# Exploring a minibinder against a Psychroflexus oxidoreductase

The target was a thiol-disulfide oxidoreductase of the thioredoxin superfamily from Psychroflexus, possibly one domain of the full protein.

Target sequence: MKYIILFLSLIITQASFAQDYPESLPDFKIFTLEGNTFNQNDIEKNTYTYFVYFNPTCGHCKTAFKSLNFKSEQIKKAKVKLYPVSANTVEETNKFFEQYAPNIQSLTNTKILIDDDYKFADAFFVGPFPTSFLYDKDNKLVKVFEGGEDVVLFLNELN

Starting binder, 65 residues: NYPGLSPPRRRFLMLLERNLRELQQEAEELAQQDGGHDHHHQQRMRELEEDMRQSRRQIRRAEAP

Co-folded model of the target and the binder:
């Protein structure tokens, strides 16, 4: 119990009370824009999975999706499936994309999801608007991006 | 504040409430600007009021048991 334990006891484990996000995909059941069910088994296999949880009435979310829209050609070519997850209705979500991110709306590697009953938010312990979750090809959490400024940085984490 | 709700739902409600407060602050700031008579100012105010209505609906939905 000598000097090694004393040294280890001086390690301060402070300020790591950030939200513990799910390391593996949790069970969830939400909907597509078309009204079909969508759950964890519907995730595209053998690719990165990027969820961007947002609220159409949030200014930080508007900034985030403008930034994603600007990067749309890079995202189109990336080995990732993008899942924007809206906390609002189909109508409000469609208006949001038409206004702020039409290029993202049209990508073949994007699928827009609706969480208007907040089941995704409950399952993923969603933090600030927006909160974005990058999962790898084995559906293990790579990184979480909080806030609108960092939403595009997932592109640096792809192999 | 919401004893019948799970901890993640309570956190999410706080986020929705923050979103509403930010909209209210933005609307107050806009209302104090000298451009209150022009068409663009009035359109912006109507948009903020609609966003606040949607935000209140979200809070009510999230509060439902």
């Amino acid at each position: 119990m000598k000097y090694i334990i004393l040294f280890l006891s001086l390690i301060i484990t402070q300020a790591s009370f950030a939200q513990d996000y799910p390391e593996s995909l949790p069970d969830f059941k939400i909907f597509t824009l078309e009204g079909n069910t969508f759950n964890q088994n519907d995730i595209e296999k053998n690719t990165y999975t990027y969820f961007v949880y947002f609220n159409p009435t949030c200014g930080h979310c508007k900034t985030a999706f403008k930034s994603l829209n600007f990067k749309s050609e890079q995202i189109k070519k990336a080995k990732v499936k993008l899942y924007p997850v809206s906390a609002n209705t189909v109508e409000e979500t469609n208006k949001f994309f038409e206004q702020y991110a039409p290029n993202i709306q049209s990508l073949t590697n994007t699928k827009i999801l609706i969480d208007d009953d907040y089941k995704f938010a409950d399952a993923f312990f969603v933090g600030p608007f927006p909160t974005s979750f990058l999962y790898d090809k084995d559906n293990k959490l790579v990184k979480v991006f909080e806030g609108g400024e960092d939403v595009v940085l997932f592109l640096n984490e792809l192999n | 504040n919401y004893p019948g709700l799970s901890p993640p739902r309570r956190r999410f409600l706080m986020l929705l409430e923050r979103n509403l407060r930010e909209l209210q602050q933005e609307a107050e700031e806009l209302a104090q600007q000298d451009g209150g008579h022009d068409h663009h100012h009035q359109q912006r105010m109507r948009e903020l009021e609609e966003d606040m209505r949607q935000s209140r609906r979200q809070i009510r939905r999230a509060e439902a048991p």

The site was built largely from loops. It combined a polar patch around the target's N55, T57 and A87 with a hydrophobic surface formed by Y53, Y118, A121 and F129, bordered by the acidic D116, D117 and D122. The binder laid two helices across it.

All structures and outcomes here were predicted computationally, and none was checked by experiment. Each step was compared with the baseline, the best design up to that point.

## Step 1: P65->Q

For P65->Q, predicted binding to the target was higher. The proline at the binder's C-terminus had made no lasting contact, whereas glutamine hydrogen-bonded to the backbone of the target's D116. Proline has no hydrogen-bond donor, so the new residue plausibly helped secure this end. On helix 1, the binder's R11 also gained a salt bridge to the target's D122. This design became the baseline.

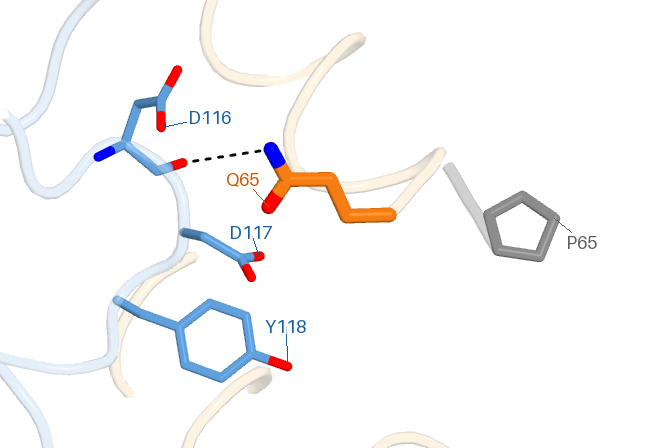
P65->Q near the target's D116, D117 and Y118, with the old binder laid onto the new pose (old side chain gray, new orange, target residues blue). Here and below, any dashes link polar atoms that lie close in one sampled model; some don't hold up in repeat predictions, and the text doesn't count them.

## Step 2: Q58->S

Relative to the baseline, Q58->S was predicted to bind far worse. From helix 2, the binder's glutamine had hydrogen-bonded to the target's N55, N88 and A87 backbone. Serine left only a backbone hydrogen bond with Y118, and was probably too short to span the polar patch.

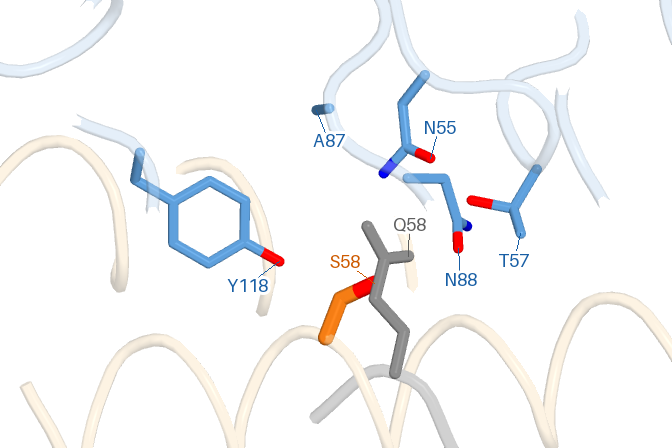
Q58->S with the target's N55, T57, A87, N88 and Y118.

## Step 3: Q58->I

Incorporating Q58->I sharply reduced predicted affinity. Isoleucine rested against the target's N88 and Y118, but its side chain cannot form hydrogen bonds. Nonpolar contact was apparently a poor replacement for the amide.

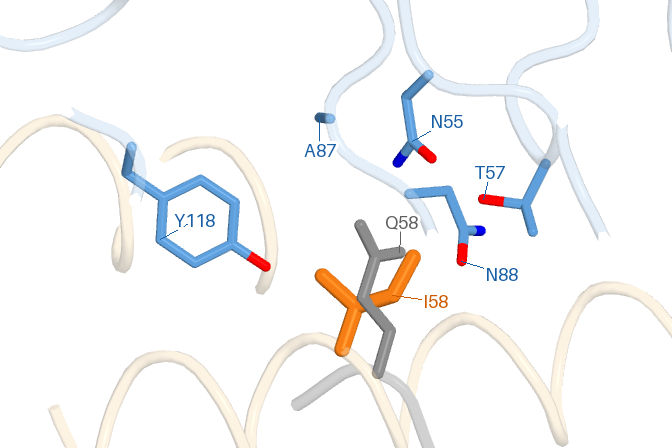
Q58->I with the target's N55, T57, A87, N88 and Y118.

## Step 4: F12->Y

In silico, F12->Y left affinity about unchanged. On helix 1, the binder's phenylalanine had lain against the target's A87 and Y118. Tyrosine kept both and added Y53, A121 and F129, while the binder's L16 lost touch with F129. The hydrophobic surface seemed to accept either ring, and the baseline kept phenylalanine.

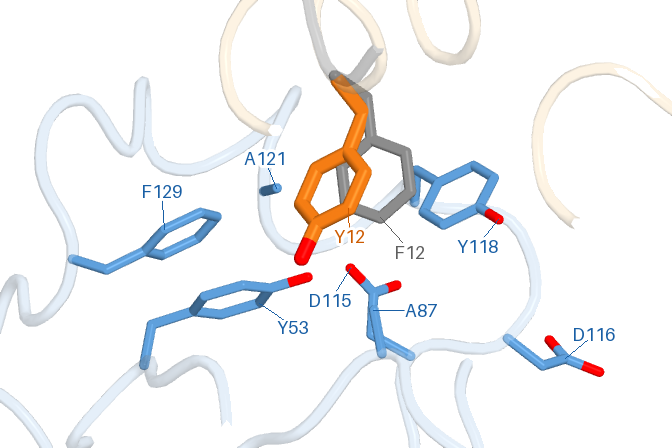
F12->Y with target residues including Y53, A87, Y118, A121 and F129.

## Step 5: Q54->H, Q58->S and R61->K

With Q54->H, Q58->S and R61->K included, the binder was predicted to underperform the baseline. Histidine preserved the hydrogen bond to the target's E92. Lysine traded arginine's bond to N88 for salt bridges with D116 and D117, while serine again lost the polar network. The drop was smaller than for Q58->S alone, suggesting compensation from one or both of the other substitutions.

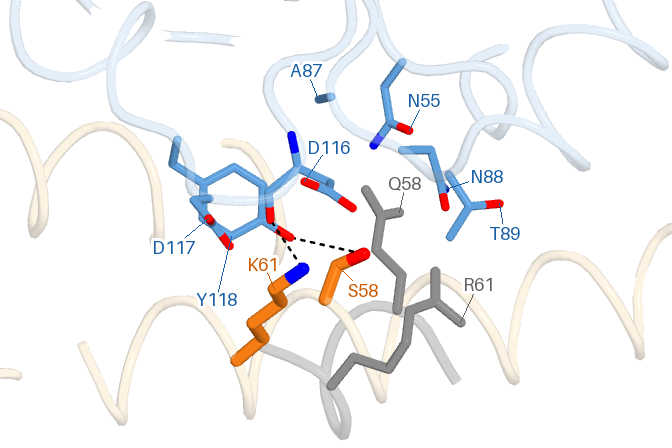
Q58->S and R61->K with target residues including N55, N88, D116 and D117.

## Step 6: D51->Q

The D51->Q variant was dropped, with weaker predicted binding. On helix 2, the binder's aspartate had touched the target's T57 and formed a salt bridge with K62. Neutral glutamine kept only the T57 contact. The pose also shifted, so the lost charge pair may not have been the whole cause.

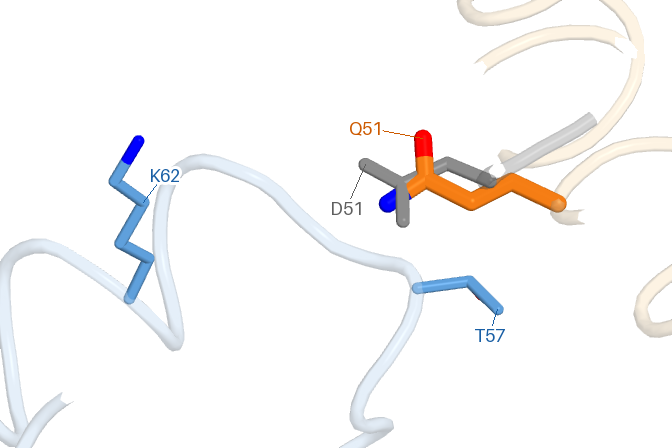
D51->Q with the target's T57 and K62.

## Step 7: Q58->W

For Q58->W, predicted binding was far lower. The binder could no longer be placed reliably on the target, so there were no new contacts to read. The bulky indole was probably a poor fit for the polar space glutamine had occupied.

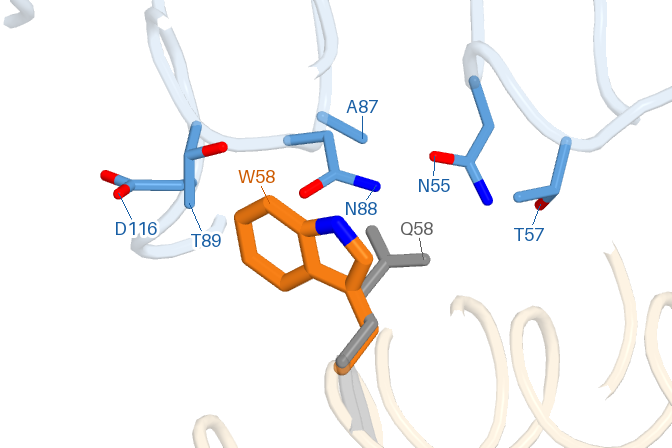
Q58->W laid onto the earlier design's pose, with target residues including N55, A87 and N88.

## Step 8: R11->S

Relative to the baseline, R11->S was expected to bind much worse. Arginine's salt bridge to the target's D122 vanished, and serine found no lasting partner. On the other helix, the binder's Q58 lost N88. Position 11 probably needed a polar side chain long enough to reach the target.

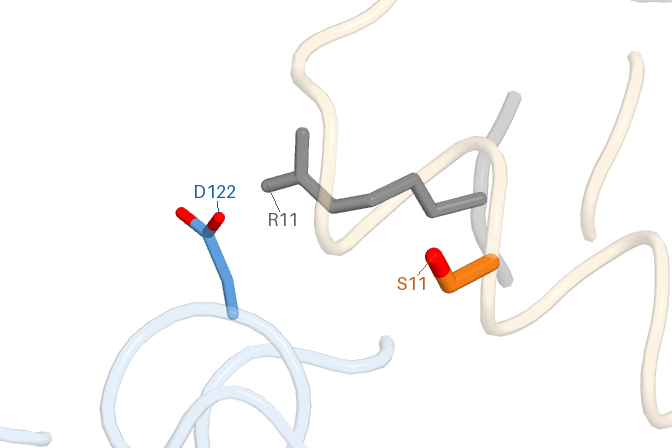
R11->S with the target's D122.

## Step 9: F12->Y, L23->F and D51->G

Incorporating F12->Y, L23->F and D51->G greatly reduced predicted affinity and left the binding pose uncertain. Tyrosine had been tolerated alone, which cast suspicion on the other two or on the combination. Phenylalanine enlarged a residue that had only grazed the target's T57, while glycine removed the charge facing K62 and may have loosened helix 2.

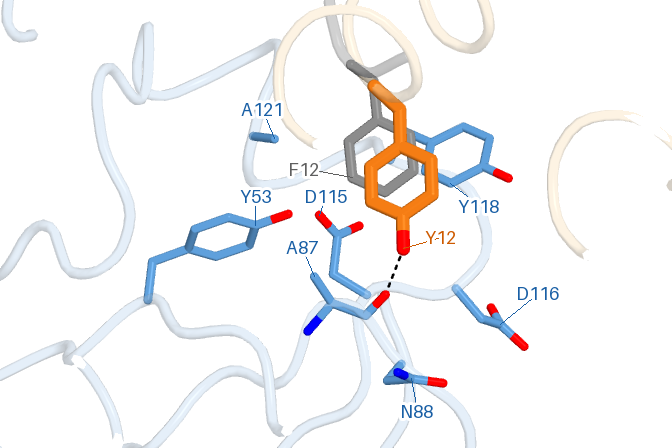
F12->Y with target residues including Y53, A87, Y118 and A121.

## Step 10: R18->E, Q25->R and Q58->I

In silico, R18->E, Q25->R and Q58->I lowered affinity substantially. Binder positions 18 and 25 had no persistent target contact before or after. Isoleucine again replaced hydrogen bonds with packing against the target's N88 and Y118. Given step 3, that alone could account for the loss.

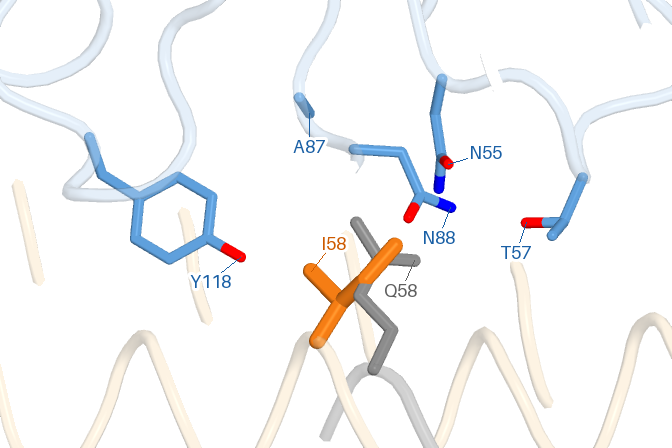
Q58->I with the target's N55, T57, A87, N88 and Y118.

## Step 11: F12->H, L16->F and E47->Y

With F12->H, L16->F and E47->Y included, the binder was predicted to fall far below the baseline. Histidine kept the target's Y118, lost A87 and hydrogen-bonded to D122. Phenylalanine at 16 spread from F129 onto A87 and Y118, and position 47 still only brushed Q99. A more polar ring at 12 or crowding at 16 might have been responsible, but neither was tested alone.

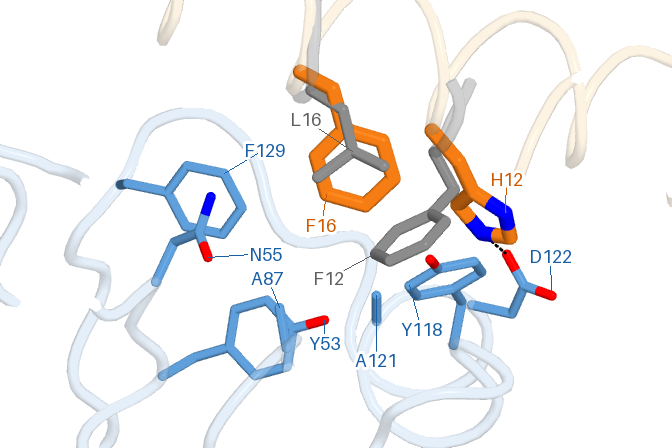
F12->H and L16->F with target residues including A87, Y118, D122 and F129.

## Step 12: P8->R, L16->I and R61->Q

The P8->R, L16->I and R61->Q variant was set aside, with weaker predicted binding. Arginine at 8 kept proline's contact with the target's D122 but lost Y118. Isoleucine no longer met F129, and glutamine at 61 lost the hydrogen bond to N88. Each position gave something up, so the blame could not be assigned.

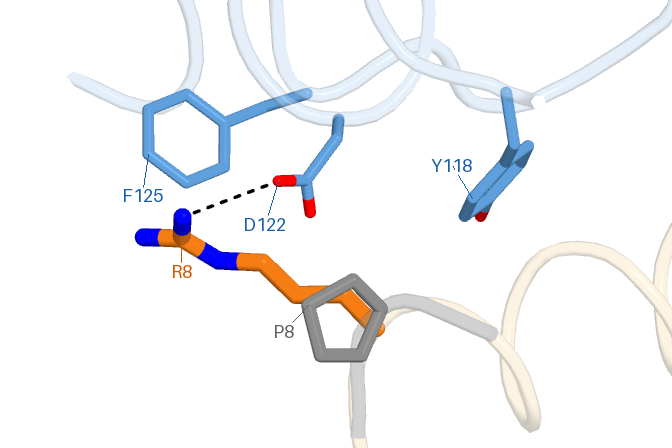
P8->R with the target's Y118, D122 and F125.

## Step 13: L16->K

For L16->K, predicted binding was much lower. The binder's leucine had packed against the target's F129, whereas lysine hydrogen-bonded to the backbone of A87. That bond probably could not repay the lost packing and the cost of bringing a charge beside a hydrophobic surface.

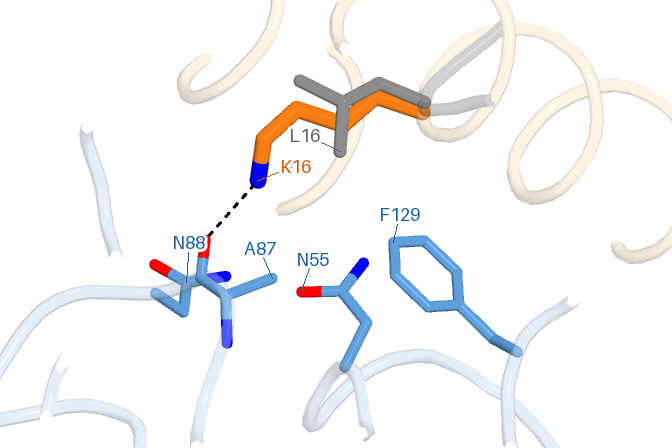
L16->K with the target's N55, A87, N88 and F129.

## Step 14: L16->K, Q58->I and R61->Y

Relative to the baseline, L16->K, Q58->I and R61->Y were predicted to bind far worse, and no dependable pose emerged. The replaced residues had engaged the target's F129, N55, A87 and N88. The first two substitutions had each been damaging alone, so little could be learned about tyrosine at 61.

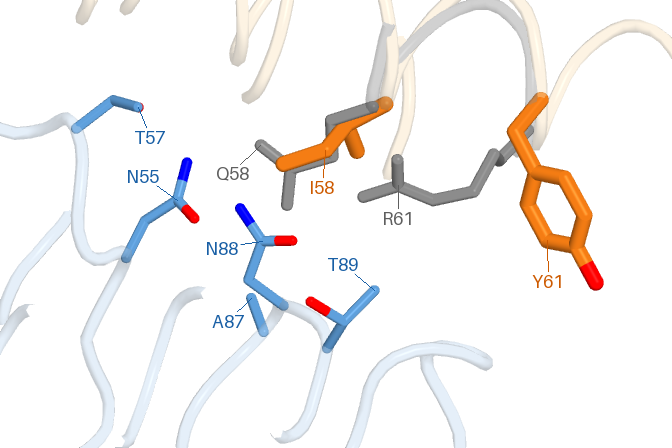
Q58->I and R61->Y laid onto the earlier design's pose, with target residues including N55, A87 and N88.

## Step 15: Q58->N

Incorporating Q58->N cut predicted affinity steeply. Asparagine retained hydrogen bonds to the target's N55 and A87 backbone, lost N88 and gained bonds to Y118. These contacts alone did not explain so large a drop. Being one methylene shorter, asparagine may have satisfied its partners only at a less favorable spacing between helix and target.

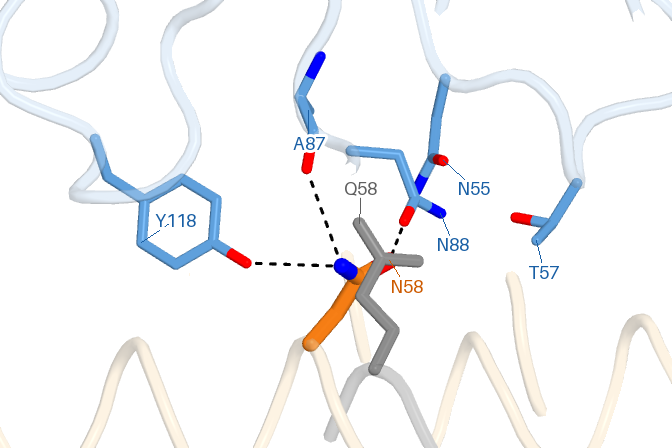
Q58->N with the target's N55, T57, A87, N88 and Y118.

## Step 16: L15->G, S55->T and E63->A

In silico, L15->G, S55->T and E63->A raised affinity. Glycine gave up leucine's packing against the target's P128 and F129, and only skimmed G127 and F129. Threonine turned serine's faint contact with T57 into a hydrogen bond, while position 63 remained without a steady partner.

The pose shifted, and the binder's R11 left the target's D122. It now formed a salt bridge with E146, hydrogen-bonded to Y21 and the F125 backbone, and lay along Q19, V126 and G127. Removing leucine's bulk may have allowed this, although no substitution could be credited individually. All three joined P65->Q in the new baseline.

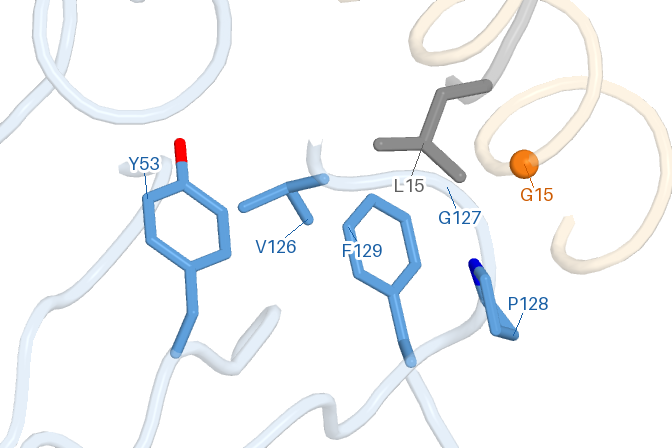
L15->G with the target's Y53, V126, G127, P128 and F129.

## Step 17: R11->Q, E22->Q and D51->Y

With R11->Q, E22->Q and D51->Y included, the binder was predicted to track the baseline closely. Glutamine at 11 held on to the target's F125 backbone and G127 but lost the rest, including E146. Position 22 lost its hydrogen bond to H60, and tyrosine at 51 kept T57 without the K62 salt bridge. The contacts did not explain why these losses cost so little, but neither salt bridge appeared essential in this pose. The baseline was retained.

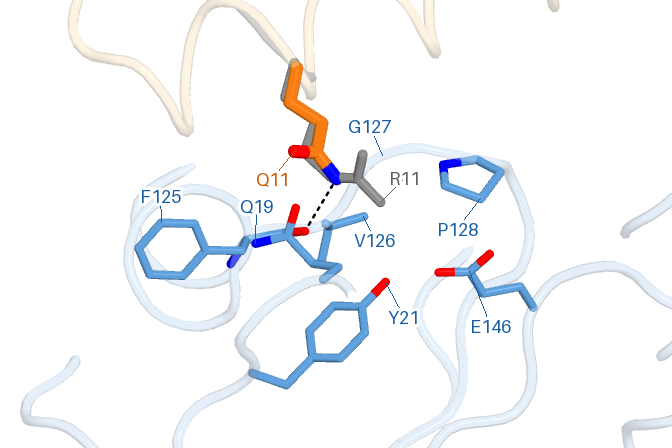
R11->Q with target residues including Y21, F125, G127 and E146.

## The final design

The best design came from step 16 and carried L15->G, S55->T, E63->A and P65->Q. It was predicted to bind far better than the start, with a confidently modelled interface, although Q65 no longer showed its contact with the target's D116.

Final sequence: NYPGLSPPRRRFLMGLERNLRELQQEAEELAQQDGGHDHHHQQRMRELEEDMRQTRRQIRRAAAQ

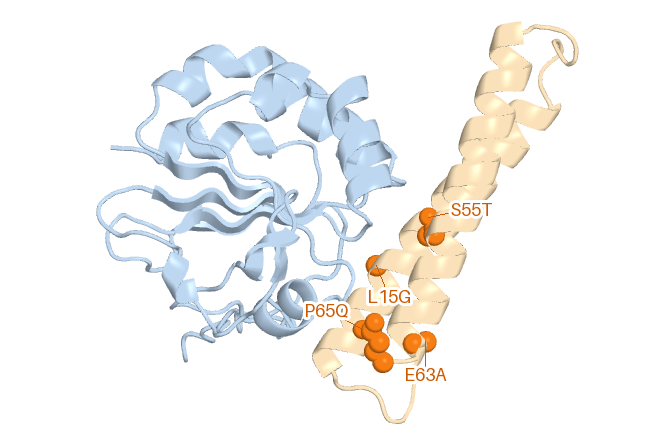
The final complex, with the target pale blue, the binder pale orange and the side chains that differ from the start as orange spheres.

## What this target wants from a binder

The predictions most clearly favored glutamine at binder position 58, with its amide reaching the target's N55 and A87 backbone. Serine, asparagine, isoleucine and tryptophan all fared far worse. Over the hydrophobic surface, they favored phenylalanine or tyrosine at 12 and leucine at 16 against F129. Position 11 suited a long polar side chain: arginine, or glutamine in the one combination tried.

In the final model, the binder's N19 and T55 hydrogen-bonded to the target's T57, D51 paired with K62, and R9 and R61 met the acidic border. N19 and R9 were never varied, so their importance remained untested. Glutamine at 65 was favored, as were glycine at 15, threonine at 55 and alanine at 63 as a set.

The predictions argued against replacing Q58, putting lysine at 16, shortening 11 to serine, or changing D51 to glutamine on its own. They also cautioned against judging a substitution by added contacts, since the favored design had given up packing at position 15.